User: The target is a TlpA family protein disulfide reductase from a Pyrinomonadaceae bacterium.

Target sequence: MNETNPTTNVAGGKAEPVLNANGGASVKAGSGTSNALPASVMSVEIKALDGGAFKLSDYAGKVVVLDLWATWCPPCRDEIPHLVELSKEYQAQGLEVIGLDVDPLQDDAETVRDFAQEFAINYKIGWAERDLAASLMRGNGSIPQTLVITRDGRVLEHFIGYHPRRTPAKMRQAIEQALKM

Starting binder: MRMPIGVDMAPEDVEELIRRLKSKLKVKASYDPEKKVLIVEPDDPKDKYTVSDLYEEFSKELD

A model of the two together, with the target as the first chain:
Amino acid sequence: MNETNPTTNVAGGKAEPVLNANGGASVKAGSGTSNALPASVMSVEIKALDGGAFKLSDYAGKVVVLDLWATWCPPCRDEIPHLVELSKEYQAQGLEVIGLDVDPLQDDAETVRDFAQEFAINYKIGWAERDLAASLMRGNGSIPQTLVITRDGRVLEHFIGYHPRRTPAKMRQAIEQALKM
Amino acid sequence: MRMPIGVDMAPEDVEELIRRLKSKLKVKASYDPEKKVLIVEPDDPKDKYTVSDLYEEFSKELD
């Protein structure tokens, strides 16, 4: 008679990186609070490239594709044109793409602005300071990482790395699934 | 500067990428297959190497 159910072993808000330690693998979200972003992450103030600030909670009700990147990162550079296209394609259906530069010491505002102009980035850009980046990346410090976040703040899929032939279809599938939710 | 790059590649392809990076650029490169993280770092921490040279080698392995 062991009613100390799975809820005792699975604390809400904790990430269990079953697939997150496997770069390039995606993790499908189940139900349950283990894939929800913590309220502290959702409410942190993020410095925006356009001079203001925003919070992830400002996008409640939208499907969010959150991209963790830096200007020097080769697969990030390959991914960005696809993100620009996805932003154009799905914005009317409730998709918001947000890029968070994770290297503010190397990538100051002028550098990121010039990069964004060169790549015709059409989505929101800000910086993930050290603590925010650590929370989102959950023990894997590599980039790119891309989170597909449901309208209620749950991580449906977490992509680590980017492959130009395989990742676009998987990411599109995740976005379309999240938009139906 | 250390560049932790997430890779979505088969391990043998990552090993070939490492060989090409070391042969073409003055870098150290190592790979953690469990986390799928490739770390690239200049041999001389004061040297800058061009992002386009690194990008070129990555593009060859991802096509």

All structures and binding effects here are computed predictions, not measurements. Does the binder mutation Asp8Tyr improve predicted binding, or is it a liability?

Expert: It improves predicted binding greatly. The starting binder has no reliable docked position, whereas the mutant rests loop residue Tyr8 against the target's Tyr162 and His163. An aromatic ring probably suits these ringed neighbours better than a small, charged carboxylate. This mutant becomes the baseline.

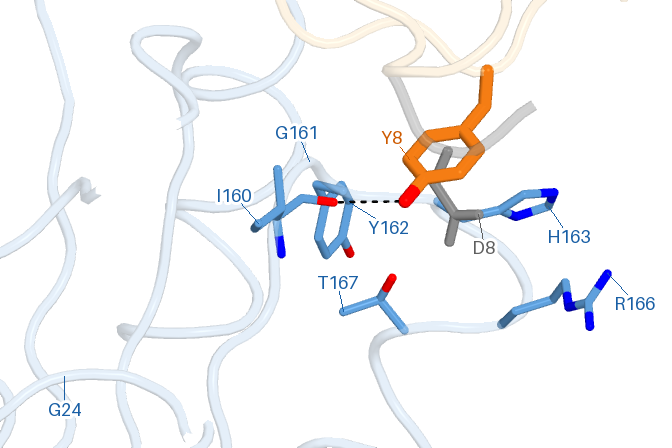
Asp8Tyr near the target's Tyr162 and His163, with the old side chain gray, the new one orange and target residues blue. Throughout, dashed lines are the polar contacts of just the one model drawn; some don't hold up in repeat predictions, and the text doesn't count them.

User: I'm deciding whether to order Pro4Arg. Is it expected to bind better or worse than the baseline?

Expert: Much worse; predicted binding drops. Pro4, in the binder's first strand, lies against the target's Trp72, Gly141 and Ser142 and forms a backbone hydrogen bond with Ile143. With arginine, no dependable complex emerges. A long, charged side chain may fit this site poorly.

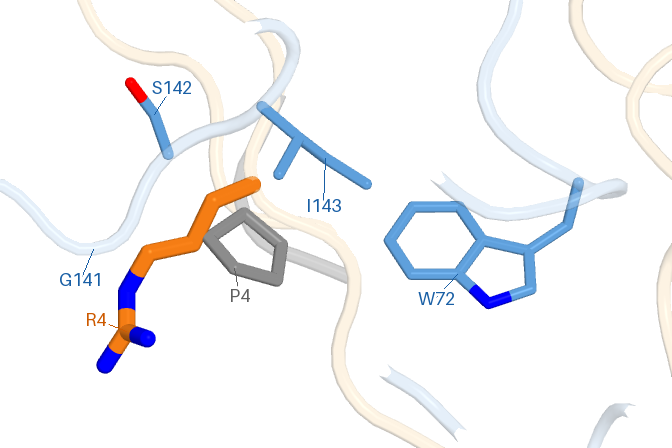
Pro4Arg overlaid on the baseline pose, beside target residues Trp72 and Gly141 to Ile143.

User: How does Gly6Ala affect the computed thermodynamic favourability of binding?

Expert: It goes down sharply. Gly6, in the same strand, also hydrogen-bonds backbone to backbone with the target's Ile143, and the mutant cannot be placed with confidence. The added methyl may disturb that pairing in this baseline.

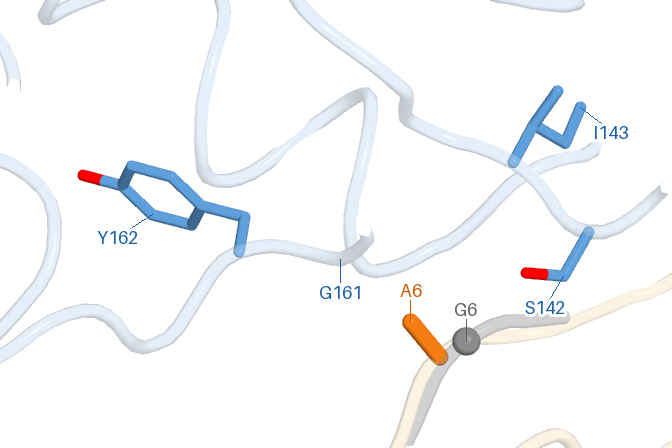
Gly6Ala overlaid on the baseline pose, near the target's Ser142, Ile143 and Gly161.

User: Do Pro4Arg, Gly6Ala and Ser52Ala together strengthen or weaken the modelled complex?

Expert: They weaken it greatly, leaving its arrangement uncertain. Besides altering the strand along the target's Ile143, they remove the hydroxyl through which Ser52, in the binder's second helix, bonds to the target's Trp72 backbone. Either strand mutation is already damaging alone.

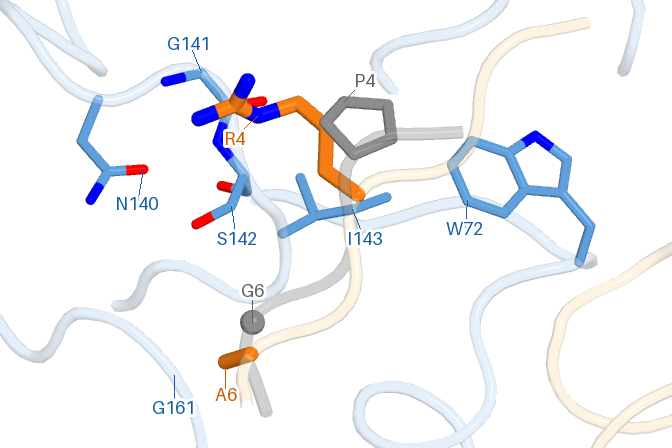
Pro4Arg and Gly6Ala overlaid on the baseline pose, near the target's Trp72, Ser142 and Ile143.

User: Is Ser52Ala alone likely to be harmful to binding?

Expert: Yes, it is predicted to be harmful, though less so than the triple mutant. Ala52 touches the target's Pro74 but cannot make serine's hydrogen bond to Trp72. Here the nonpolar contact apparently falls short of replacing it.

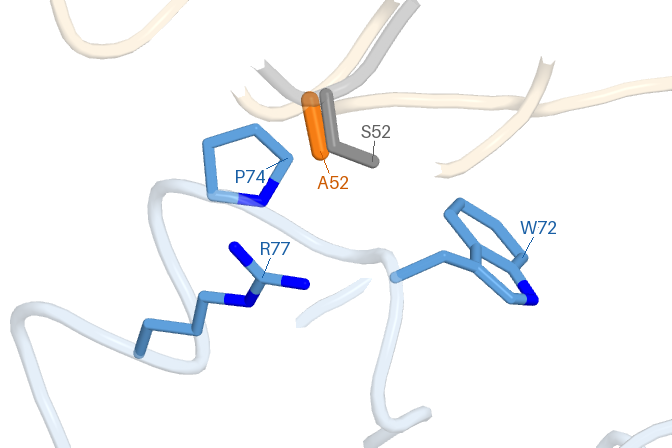
Ser52Ala among the target's Trp72, Pro74 and Arg77.

User: Does Met1Leu help predicted binding, or is it a liability?

Expert: It's a major predicted liability. Met1, at the binder's tip, leans on the target's Trp72 and Gln106, and with leucine the binder finds no convincing placement. Both are hydrophobic, so methionine's flexible, unbranched shape may be what matters.

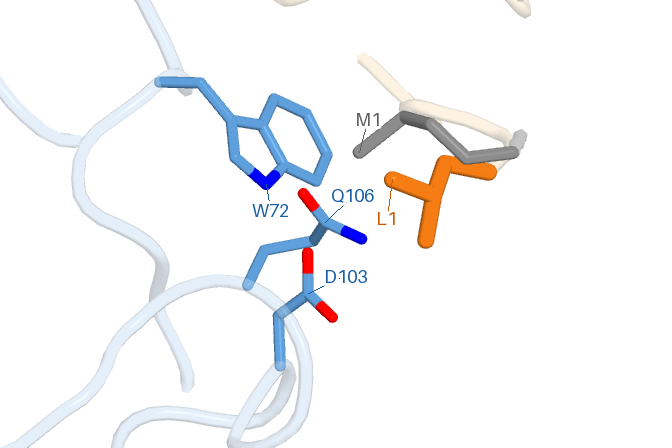
Met1Leu overlaid on the baseline pose, near the target's Trp72, Asp103 and Gln106.

User: Suppose I order Arg2Ala, Lys35Glu and Tyr55Asn together. Should I expect better or worse binding than the baseline?

Expert: Far worse, by prediction, with no trustworthy docking. In the baseline, loop residues Arg2 and Lys35 only graze the target, the former at Trp72 and the latter at Gly139 and Asn140. Tyr55, in the second helix, covers the target's Pro74 and Pro75. Losing that ring is a plausible cause, but this mutant cannot separate the mutations.

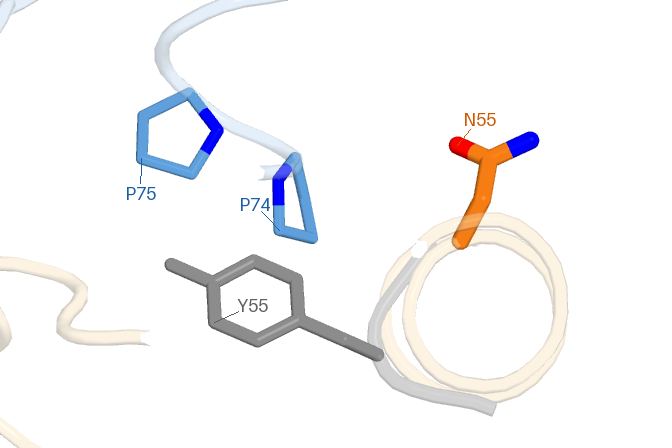
Tyr55Asn overlaid on the baseline pose, beside the target's Pro74 and Pro75.

User: What does Glu56Lys do to the computed favourability of binding?

Expert: It falls steeply. Glu56, in the second helix, sits against the target's Pro74 and forms a salt bridge with Arg77. Lys56 keeps no stable target contact, and the binder docks differently. The charge reversal probably turns attraction to Arg77 into repulsion.

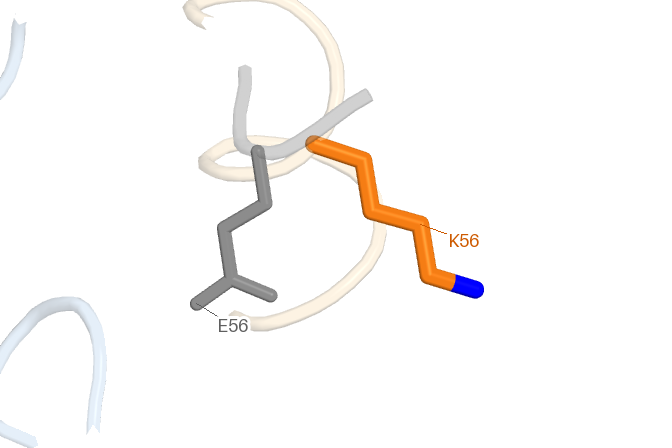
Glu56Lys with the baseline binder overlaid on the mutant's pose, and no target residue close enough to draw.

User: Does Gly6Asn strengthen or weaken the predicted complex?

Expert: It weakens it severely. Gly6's backbone bond to the target's Ile143 gives way to an unresolved binding mode. As with alanine, this baseline seems to accommodate an added side chain poorly here.

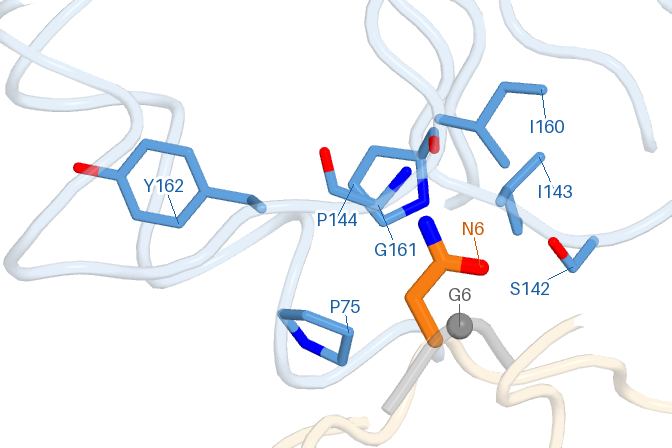
Gly6Asn overlaid on the baseline pose, near the target's Ile143, Pro144 and Ile160.

User: Is combining Pro4Leu, Lys48Ala and Glu56Met likely to harm binding?

Expert: Yes, the predicted harm is large. Leu4 keeps the contacts with the target's Gly141, Ser142 and Ile143 but loses Trp72. In the second helix, Ala48 still touches Trp72 but lacks lysine's hydrogen bond to Gln106, while Met56 retains Pro74 without the Arg77 salt bridge. The lost polar interactions may be costly, though no single mutation can be blamed.

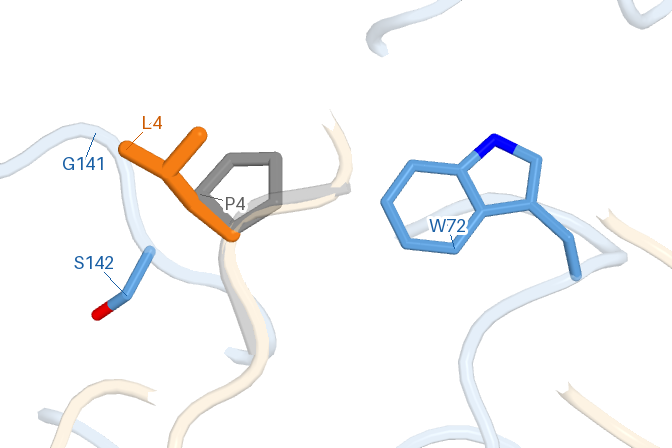
Pro4Leu near the target's Trp72, Gly141 and Ser142.

User: Is Tyr55Leu an improvement or a liability for predicted binding?

Expert: It's a serious liability in the prediction. Tyr55 lies over the target's Pro74 and Pro75, while the leucine mutant has no well-defined docking. Aromatic faces stack well on prolines, so being hydrophobic is probably not enough.

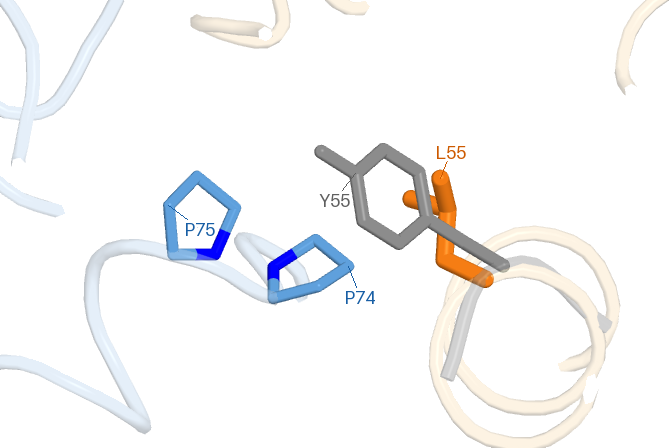
Tyr55Leu overlaid on the baseline pose, next to the target's Pro74 and Pro75.

User: I'm weighing an order of Val37Phe. Would it be expected to bind better or worse than the baseline?

Expert: Worse; predicted binding drops. Val37, in the binder's third strand, touches the target's Ser142, and Phe37 reaches Asn140 and Gly141 as well. The wider contact doesn't explain the decline, though a bulky ring may suit this polar loop poorly.

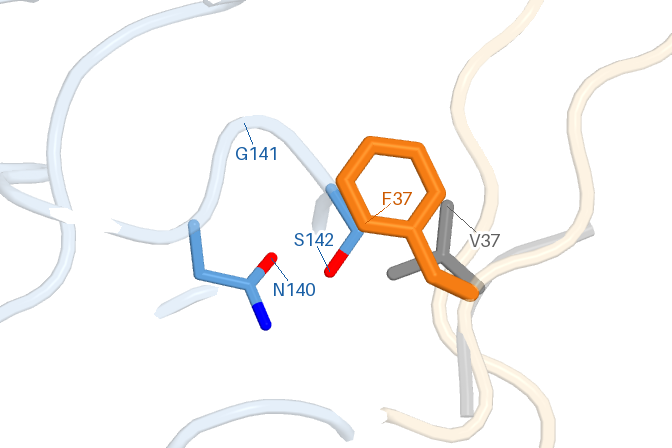
Val37Phe with the baseline binder overlaid on the mutant's pose, beside the target's Asn140, Gly141 and Ser142.

User: How is the computed favourability of binding affected by Met3Leu, Tyr8Asp and Val37Ile?

Expert: It goes down a long way, and the binder's position becomes uncertain. In the baseline, first-strand Met3 meets the target's Trp72, Tyr8 meets Tyr162 and His163, and Val37 meets Ser142. Restoring the starting Asp8 could be enough to explain this, so it says little about the other mutations.

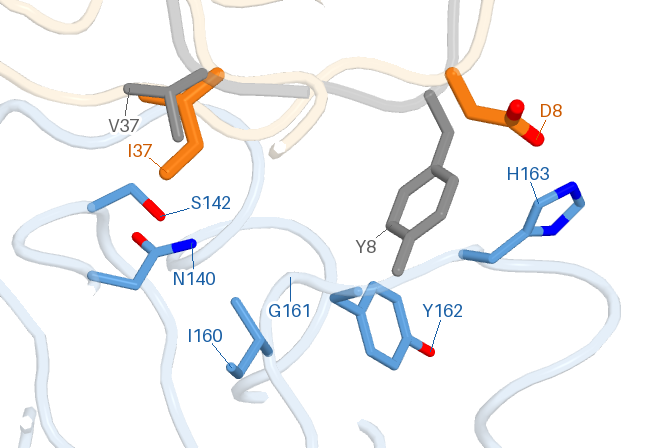
Tyr8Asp and Val37Ile overlaid on the baseline pose, near the target's Ser142, Tyr162 and His163.

User: Do Pro4His, Gly6Ala and Ser52Ala together strengthen or weaken the modelled complex?

Expert: They strengthen it, and this mutant becomes the baseline. His4 gives up proline's contact with the target's Trp72 but keeps Gly141 and Ser142, and both His4 and Ala6 maintain backbone bonds with Ile143. Ala52 trades serine's hydrogen bond for packing against Trp72 and Pro74.

Elsewhere, the binder's Ile5 gains contact with Trp72, Tyr49 gains a hydrogen bond to Asp107, and Lys48 exchanges its Gln106 hydrogen bond for a salt bridge with Asp103.

Each alanine hurts alone, and the same pair fares badly with Arg4, so histidine beats arginine in this setting. The interface seems to resettle around the combination, but whether His4 would help alone is unknown.

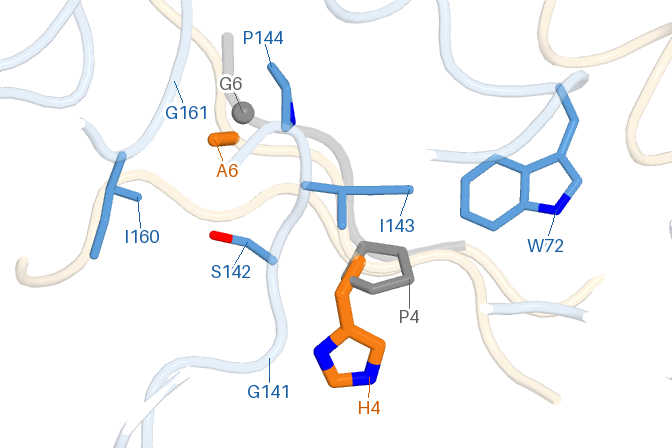
Pro4His and Gly6Ala near the target's Trp72, Gly141, Ser142 and Ile143.

User: Is Met1Ile likely to be harmful to binding?

Expert: Yes, it is predicted to be very harmful. Met1 now rests on the target's Asp103, and the isoleucine mutant lacks a reliable bound arrangement. As with leucine, branching may be the problem, although that contact hardly explains so large an effect.

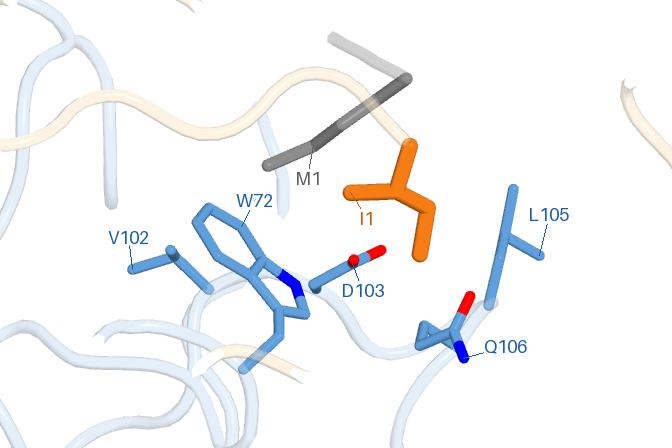
Met1Ile overlaid on the baseline pose, near the target's Trp72, Asp103 and Gln106.

User: Which design is best overall, and what does this target want from a binder?

Expert: The best carries Pro4His, Gly6Ala, Asp8Tyr and Ser52Ala. It has a confidently modelled interface and is predicted to bind far better than the start.

Final binder: MRMHIAVYMAPEDVEELIRRLKSKLKVKASYDPEKKVLIVEPDDPKDKYTVADLYEEFSKELD

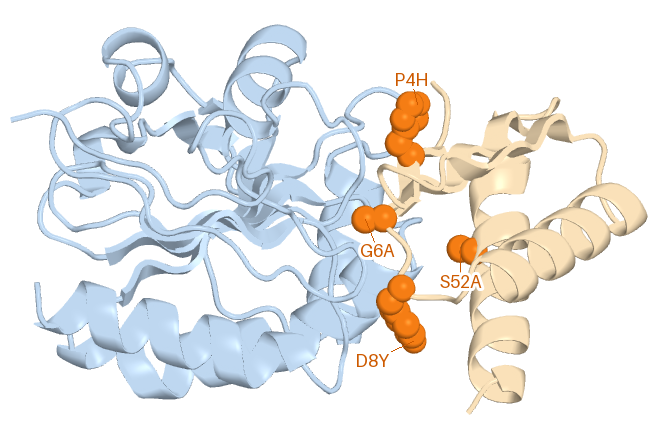
The whole final complex, with the target pale blue, the binder pale orange and side chains that differ from the start as orange spheres.

The predictions favor a binder strand that pairs with the target's Ile143 backbone through positions 4 and 6, followed by an aromatic residue at 8. In the final design, Tyr8 lies against the target's Asn22, His163 and Pro164. His4, Ala6 and Ala52 are favored as a set.

The target's Trp72 is a hub, surrounded by the binder's Met3, Ile5, Lys48, Tyr49 and Ala52. Along the second helix, the predictions favor an aromatic ring at 55 over the target's Pro74 and Pro75, and an acid at 56 facing Arg77. Lys48 and Tyr49 add polar links to the target's Asp103 and Asp107, though neither is tested alone.

The changes to avoid, by these predictions, are branched replacements for Met1, arginine at 4, asparagine at 6, aspartate at 8, phenylalanine at 37, leucine at 55, lysine at 56, and either alanine mutation, Gly6Ala or Ser52Ala, on its own.